# Reading a nanobody interface on a bacterial RES domain protein

A tryptophan on one of the target's strands is the landmark of this site, offering both a broad ring to pack against and an NH that can donate a hydrogen bond. The target is a bacterial RES domain-containing protein, and the binder is a nanobody. Every structure and outcome here comes from prediction, and none has been measured.

Target sequence: MIATLPLKSVSGIFFRAVDPLHAAEALSGSRGDGRYSRAGQPTLYLSASLEGVEAALIAHRASDERERVVLRFAVEAVRIADLRDGDTLARVREEAGDPFADWRETAAPPSWSVRDWIEAQGADGLIDPSRKAPGLWHLVLFRWNVPGGPIVRPQ

Starting nanobody: QVQLVESGGGSVQAGGSLRLSCAASGYTSSTQAYGWFRQAPGKEREGVAALNIAVGRTYYADSVKGRFTVSLDNAKNTVYLQMNSLKPEDTALYYCAASVEPIFDILDDDNYNYWGQGTQVTVSA

Folding the sequences together gives this model.
Amino acid sequence: MIATLPLKSVSGIFFRAVDPLHAAEALSGSRGDGRYSRAGQPTLYLSASLEGVEAALIAHRASDERERVVLRFAVEAVRIADLRDGDTLARVREEAGDPFADWRETAAPPSWSVRDWIEAQGADGLIDPSRKAPGLWHLVLFRWNVPGGPIVRPQ
Amino acid sequence: QVQLVESGGGSVQAGGSLRLSCAASGYTSSTQAYGWFRQAPGKEREGVAALNIAVGRTYYADSVKGRFTVSLDNAKNTVYLQMNSLKPEDTALYYCAASVEPIFDILDDDNYNYWGQGTQVTVSA
Repeated sequence: MIATLPLKSVSGIFFRAVDPLHAAEALSGSRGDGRYSRAGQPTLYLSASLEGVEAALIAHRASDERERVVLRFAVEAVRIADLRDGDTLARVREEAGDPFADWRETAAPPSWSVRDWIEAQGADGLIDPSRKAPGLWHLVLFRWNVPGGPIVRPQ
Repeated sequence: QVQLVESGGGSVQAGGSLRLSCAASGYTSSTQAYGWFRQAPGKEREGVAALNIAVGRTYYADSVKGRFTVSLDNAKNTVYLQMNSLKPEDTALYYCAASVEPIFDILDDDNYNYWGQGTQVTVSA
């Protein structure tokens, strides 16, 4: 017997750093590869705190030197898998792979299979804990602003 | 840090009304929700009413729906709980709480970072 994956509701203010030249496209989602998305698989990555987004800005500044702006979004979502929960994480690792394995140097990282498996369970997104900064986390949405899906509004 | 100070408690006969106030001060710009909780003697603390500022919604425990109203005066940074048609079962120490983090369950006290000292409400038969 396979139990259903626990899914949570979450709401609040979330943050995304964007190139000001493309701020009008902030809700288009990812275009290239990310930890939980392939190119062609748009995904919205949101930081749960200003601290989390600022840490990411420092890491990226050396490569492009352009100033980024931090946008704020009000989010309401009801079907989110929380990878901070030990039972959820253990289930995901058993069924789909380690979401925290290095994704940048692997042709088919386990985190892509994790995203696909979680989505197949009926989830609209997941919570991804920071591996470098305990207590920080990101909300990763597979769909948004469609009927029955998470609501994301600019603030 | 957010500091919360409740006021407006007191004694009232059943059927009466009270309005509780919660003055918020300090670093309130990061607050995402305010909640009212209550604890009767010998009982666990329970969520009563809450305002999710981030998404502009109010929430109520079933036991108080239609009788209690939560609101916020942004200019005064003050949260109110209007309590009408009070019953003896509403007798409790009422707490104001604030969350500076995203909300998973707005009536669950685990979601709240900052708490006031409480104000007593006593409803006599």

Numbering runs sequentially along each chain, without an antibody scheme. The tryptophan is target W137, which the binder's CDR3 loop touches through P102 and F104. All three CDRs meet the target strand running from K8 to F15, and CDR2 also reaches target E76. Mutations are always in the binder, and each variant is made from the running best, initially the starting design.

## The strand around S11

The first variant combines A54→K and I103→F. In CDR2, A54 rests against target G12 and I13, while in CDR3, I103 makes a backbone-to-backbone hydrogen bond with target S11. Incorporating the pair is predicted to reduce affinity sharply. No reliable binding mode emerges. Larger side chains may crowd the close approach to the strand, though either mutation could be responsible.

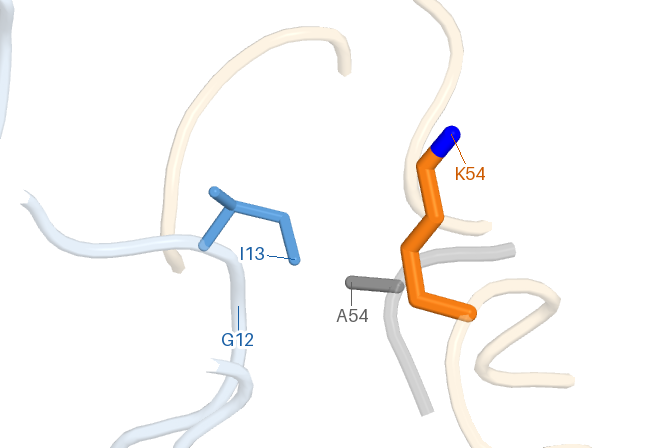
A54→K beside target G12 and I13, with the old side chain gray, the new one orange and target residues blue. Dashes in these pictures mark polar contacts in a single prediction; the text counts only contacts that most of the models share.

Next come I103→L and F104→Y. I103 holds the backbone bond to S11, and F104 lies against target K8, V10, I127 and W137. Following these mutations, the target is expected to be bound far worse than by the running best. The complex again has no dependable pose. Shifting a branch point and adding a hydroxyl look conservative, so this loop may be sensitive to small differences in shape.

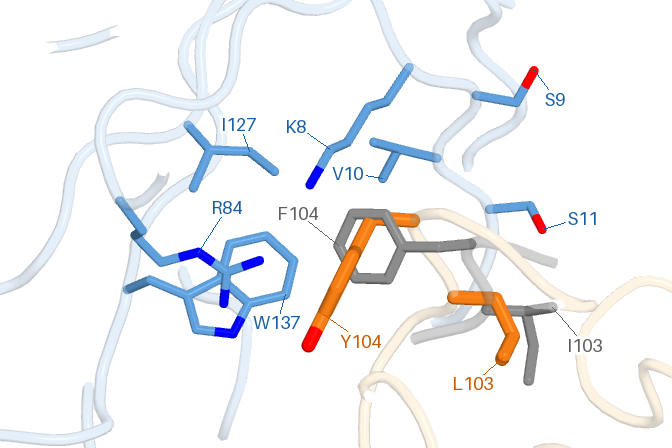
I103→L and F104→Y near target K8, V10, S11, I127 and W137.

The same two residues, with the same contacts, now undergo I103→P and F104→Q. Against the target, this form performs far worse than the running best in the prediction. Its placement is uncertain. Proline lacks a backbone NH and restricts the loop, which could disturb pairing with S11, while glutamine brings a polar group to a largely nonpolar patch.

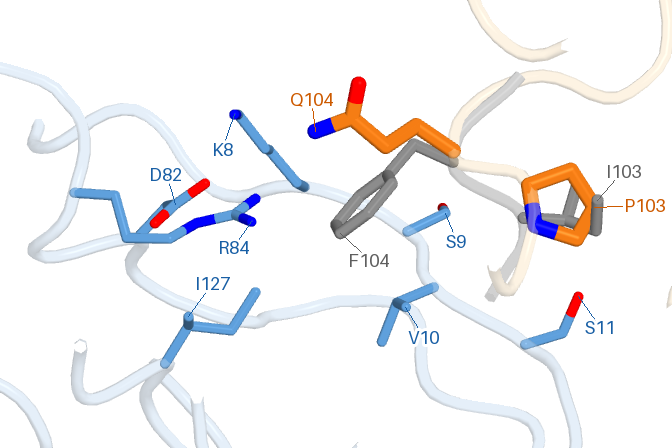
I103→P and F104→Q overlaid on the earlier pose, near target K8, V10, S11 and I127.

## CDR2 and the surface around E76

Another variant carries V55→W, R57→T and N113→R. V55 touches target E76, R57 forms a salt bridge with that glutamate, and N113 has no lasting contact. Relative to the running best, predicted binding improves, and all three mutations are carried forward.

W55 spreads across target A74, V75, E76, I151 and R153, and hydrogen bonds to S11 and the V75 backbone. Binder A54 gains contact with target A74, and binder P102 with target A48. Neither T57 nor R113 engages the target steadily. The broad indole plausibly covers enough surface to outweigh the lost salt bridge, although its contribution is not isolated.

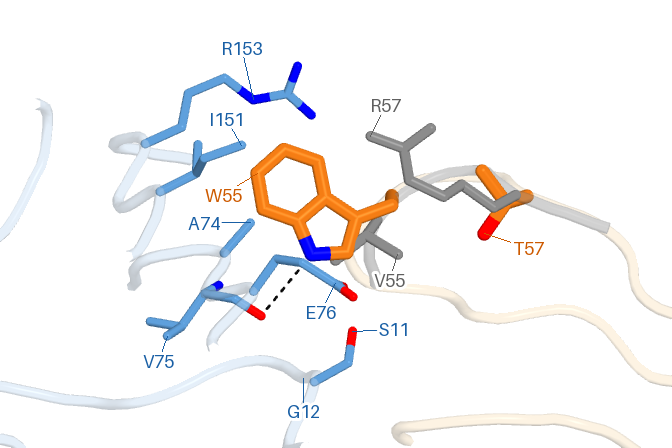
V55→W and R57→T with target S11, A74, V75, E76, I151 and R153.

Now consider Q32→W, W55→Y and E101→A. Q32 in CDR1 packs against target I13 and hydrogen bonds to its backbone, W55 covers the surface just described, and E101 has no stable partner. Modelled binding deteriorates greatly. No convincing complex forms. Tryptophan may be too bulky for the place of Q32, and tyrosine may imitate the indole poorly, but the effects cannot be separated.

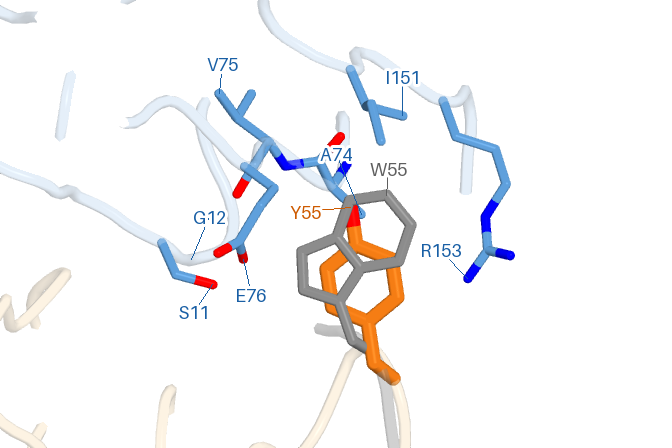
W55→Y overlaid on the earlier pose, facing target A74, V75, E76, I151 and R153.

W55→V and P102→I alter both that indole and the proline lying against target F14, A48 and W137. Incorporating them is expected to reduce affinity severely. The binder finds no well-defined position. Valine was compatible with a pose in the starting design, but R57 was present then, and the proline may have helped hold CDR3 in shape.

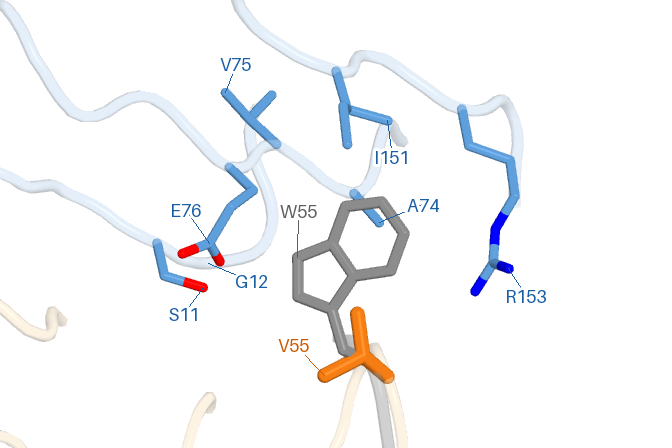
W55→V overlaid on the earlier pose, facing target A74, V75, E76, I151 and R153.

## From the CDR1 rim to the central strand

S29→L and D110→K concern the periphery: S29 only grazes target R72, and D110 makes no sustained contact. Following these mutations, the target is predicted to be bound better than by the running best, so both are kept. L29 still only brushes R72, and K110 finds no partner. The contacts do not explain the gain.

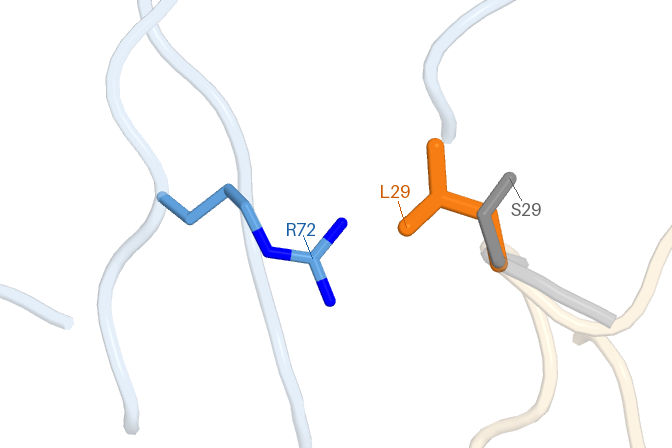
S29→L beside target R72.

W55→V is now paired with F104→Q. W55 covers the patch around target V75, and F104 the patch formed by K8, V10, I127 and W137. Against the target, this form is computed to perform much worse than the running best.

V55 reaches only E76. Q104 keeps V10 and hydrogen bonds to target R84, but gives up the phenylalanine's other contacts. Binder A54 also loses A74, along with a backbone hydrogen bond to target Q155 present in the running best. The new polar contact apparently cannot repay so much lost packing.

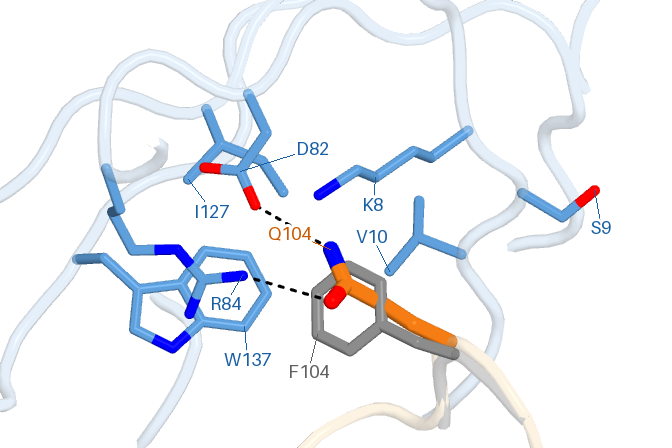
F104→Q among target K8, V10, R84, I127 and W137.

Take T31→N with N52→R. T31 lightly touches target I13, and N52 in CDR2 hydrogen bonds to target S11. Relative to the running best, predicted binding deteriorates greatly.

N31 remains marginal, and R52 leans on S11 without the hydrogen bond. Binder Y27 gains contact with target L50, I53 with I13, and W55 bonds to E76. However, I103 loses its backbone bond to S11, and F104 leaves I127 and W137. This suggests that the long arginine shifts the binder at the expense of CDR3.

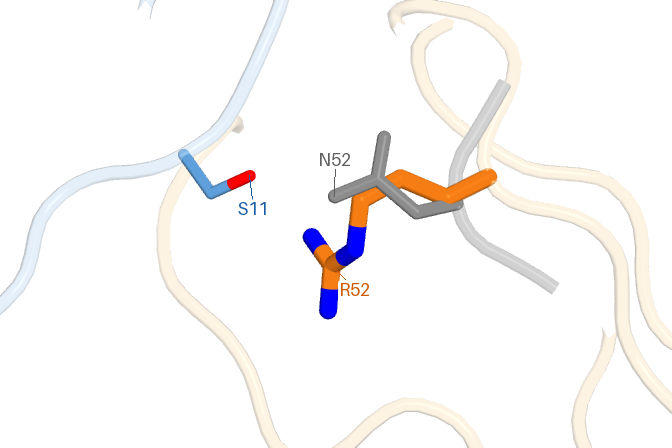
N52→R beside target S11.

N52→Q and P102→Y replace the S11 hydrogen-bond partner and the proline against target F14, A48 and W137. Binding after these mutations is predicted to be far weaker. No trustworthy pose remains. Glutamine's extra methylene may misplace the amide, or the tyrosine may not fit where the compact proline does.

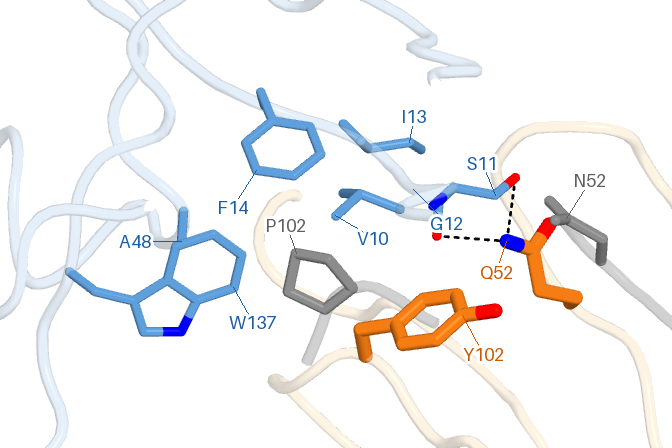
N52→Q and P102→Y near target S11, F14, A48 and W137.

## CDR3 beside W137

The next variant has S99→K and F104→G. S99 has no steady contact, whereas F104 packs against target K8, V10, I127 and W137. Incorporating the pair is predicted to boost affinity, and both mutations pass into the running best.

G104 merely skims target S9, and K99 has no lasting contact, but their neighbors rearrange. E101 now hydrogen bonds to W137. P102 takes over the backbone bond to S11 from I103 and also contacts G12. Glycine probably lets the loop settle differently along the strand, in a way that tyrosine or glutamine may not permit. An indirect contribution from K99 remains possible.

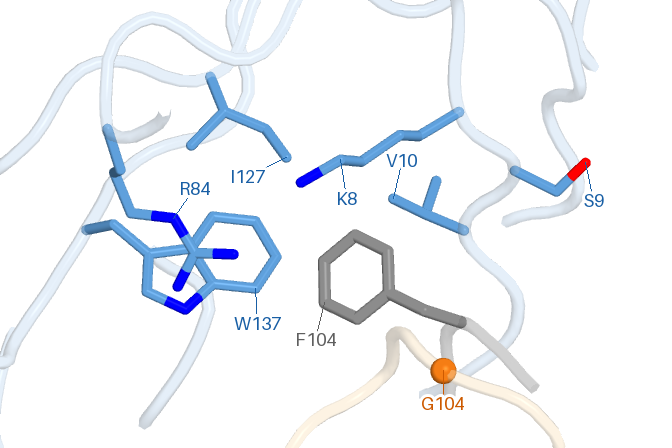
F104→G near target K8, S9, V10, I127 and W137.

L29→F, P102→I and G104→D come together. L29 skims target F15, L50 and R72; P102 bonds to S11 and packs against G12, F14, A48 and W137; G104 hardly touches S9. Following these mutations, the target is expected to be bound worse than by the running best.

F29 packs against F15, L50, V70 and R72 and makes a backbone hydrogen bond to R72. Binder S30 also reaches F15, and D104 forms a salt bridge with K8. Yet I102 loses S11 and G12, E101 loses W137, and I103 loses its packing against K8 and V10. The central CDR3 arrangement seems worth more than these additions at the edges.

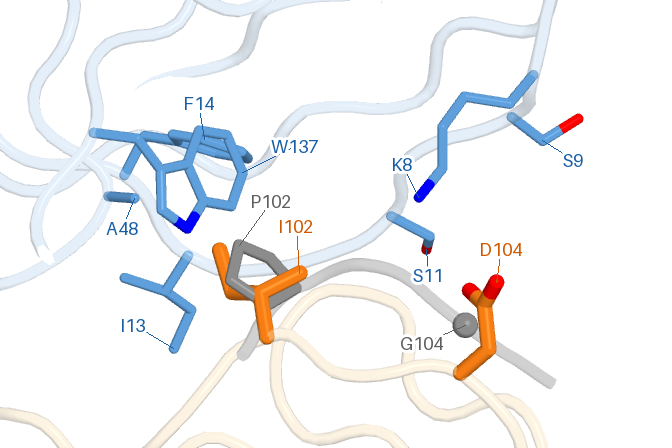
P102→I and G104→D with target K8, S9, S11, F14, A48 and W137.

## The loops over S11, G12 and I13

L29→S and N52→R change a light contact with target F15, L50 and R72 and the hydrogen bond to S11. Against the target, this form performs far worse than the running best in the model.

S29 grazes the same residues. R52 packs against S11 and bonds to both its side chain and its backbone, but W55 loses its bond to the V75 backbone. Arginine may again be displacing a neighbor, although undoing S29→L could also contribute.

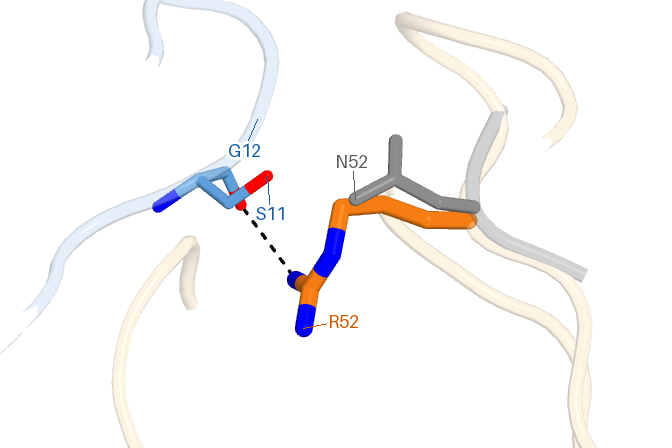
N52→R beside target S11 and G12.

A54→W, E101→W and P102→N all fall in the core. A54 touches target G12, I13 and A74 and bonds through its backbone to Q155. E101 bonds to W137, and P102 pairs with S11 while packing against G12, F14, A48 and W137. Relative to the running best, computed binding deteriorates sharply. No credible pose is found. Two added indoles probably overfill the space, and asparagine lacks proline's rigidity.

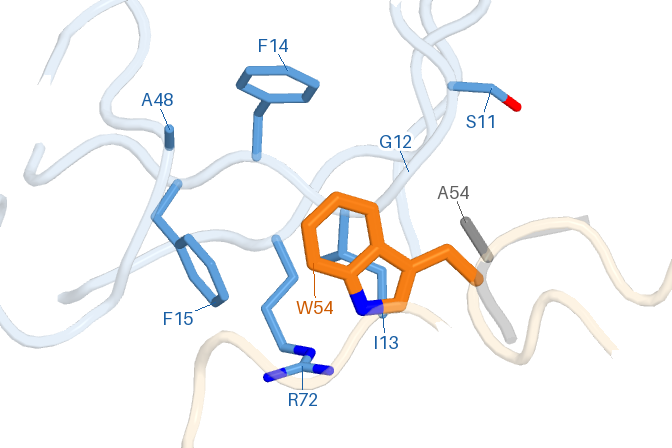
A54→W overlaid on the earlier pose, near target S11, G12, I13 and F14.

Q32→N and E101→N each shorten a side chain. Q32 packs against target I13 and bonds to its backbone, and E101 bonds to W137. Predicted binding after these mutations is much weaker. N32 keeps the hydrogen bond but loses the packing, N101 has no steady partner, and P102 slips off G12 and A48. Reach appears to matter here as well as polarity.

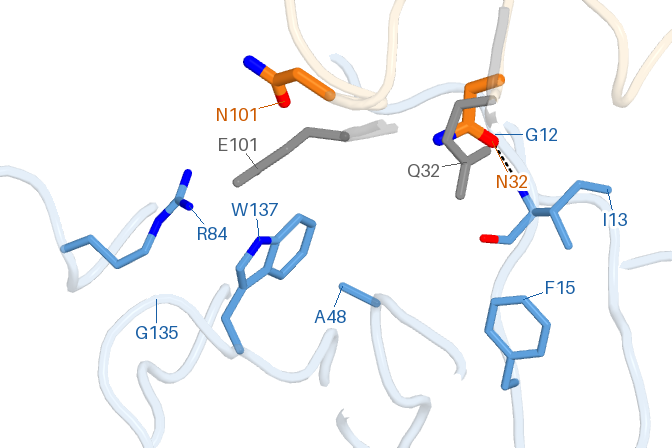
Q32→N and E101→N with target G12, I13, A48 and W137.

Y27→D and N52→I replace a tyrosine that brushes target L50 and E54 and the asparagine bonded to S11. Incorporating them is expected to reduce affinity greatly. D27 makes no lasting contact, I52 only packs against S11, and P102 loses A48. Isoleucine's side chain cannot hydrogen bond, a likely cost, and the aspartate may be repelled by E54.

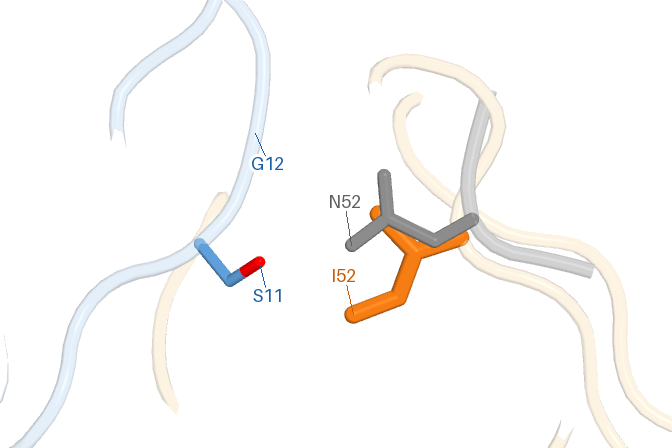
N52→I beside target S11 and G12.

## What this target asks of a binder

The overall best design carries S29→L, V55→W, R57→T, S99→K, F104→G, D110→K and N113→R. Its predicted binding is far better than that of the start, and its interface is modelled with confidence.

Final nanobody: QVQLVESGGGSVQAGGSLRLSCAASGYTLSTQAYGWFRQAPGKEREGVAALNIAWGTTYYADSVKGRFTVSLDNAKNTVYLQMNSLKPEDTALYYCAAKVEPIGDILDDKNYRYWGQGTQVTVSA

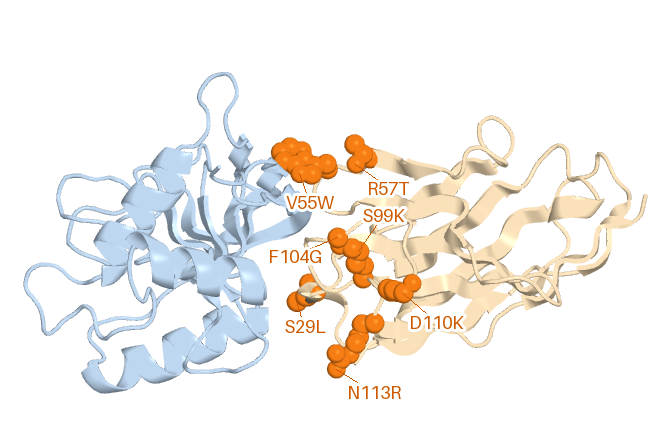
The final complex, with the target pale blue, the binder pale orange and side chains that differ from the start as orange spheres.

The predictions favor a close fit along the target strand around S11. On the binder, this means a glutamine at 32 long enough to both bond to and pack against I13, a short amide at 52 for S11, and a small alanine at 54 over G12. They also favor a broad tryptophan at 55, covering target A74, V75, E76, I151 and R153, while the salt bridge from 57 appears dispensable.

In CDR3, the favored arrangement has E101 bonding to W137, P102 pairing with S11 and packing against F14, A48 and W137, and a hydrophobic I103 against K8, V10 and W137. Glycine at 104 appears to allow this arrangement. L29, K99, K110 and R113 accompany predicted gains without contacts that explain them.

The predictions disfavor variants with bulk at 54, shorter side chains at 32 and 101, a smaller residue at 55, or any of the replacements tried at 52 and 102. Because mutations always come in groups, these preferences are inferences. Above all, they argue against gaining contacts at the rim at the cost of the fit against S11 and W137.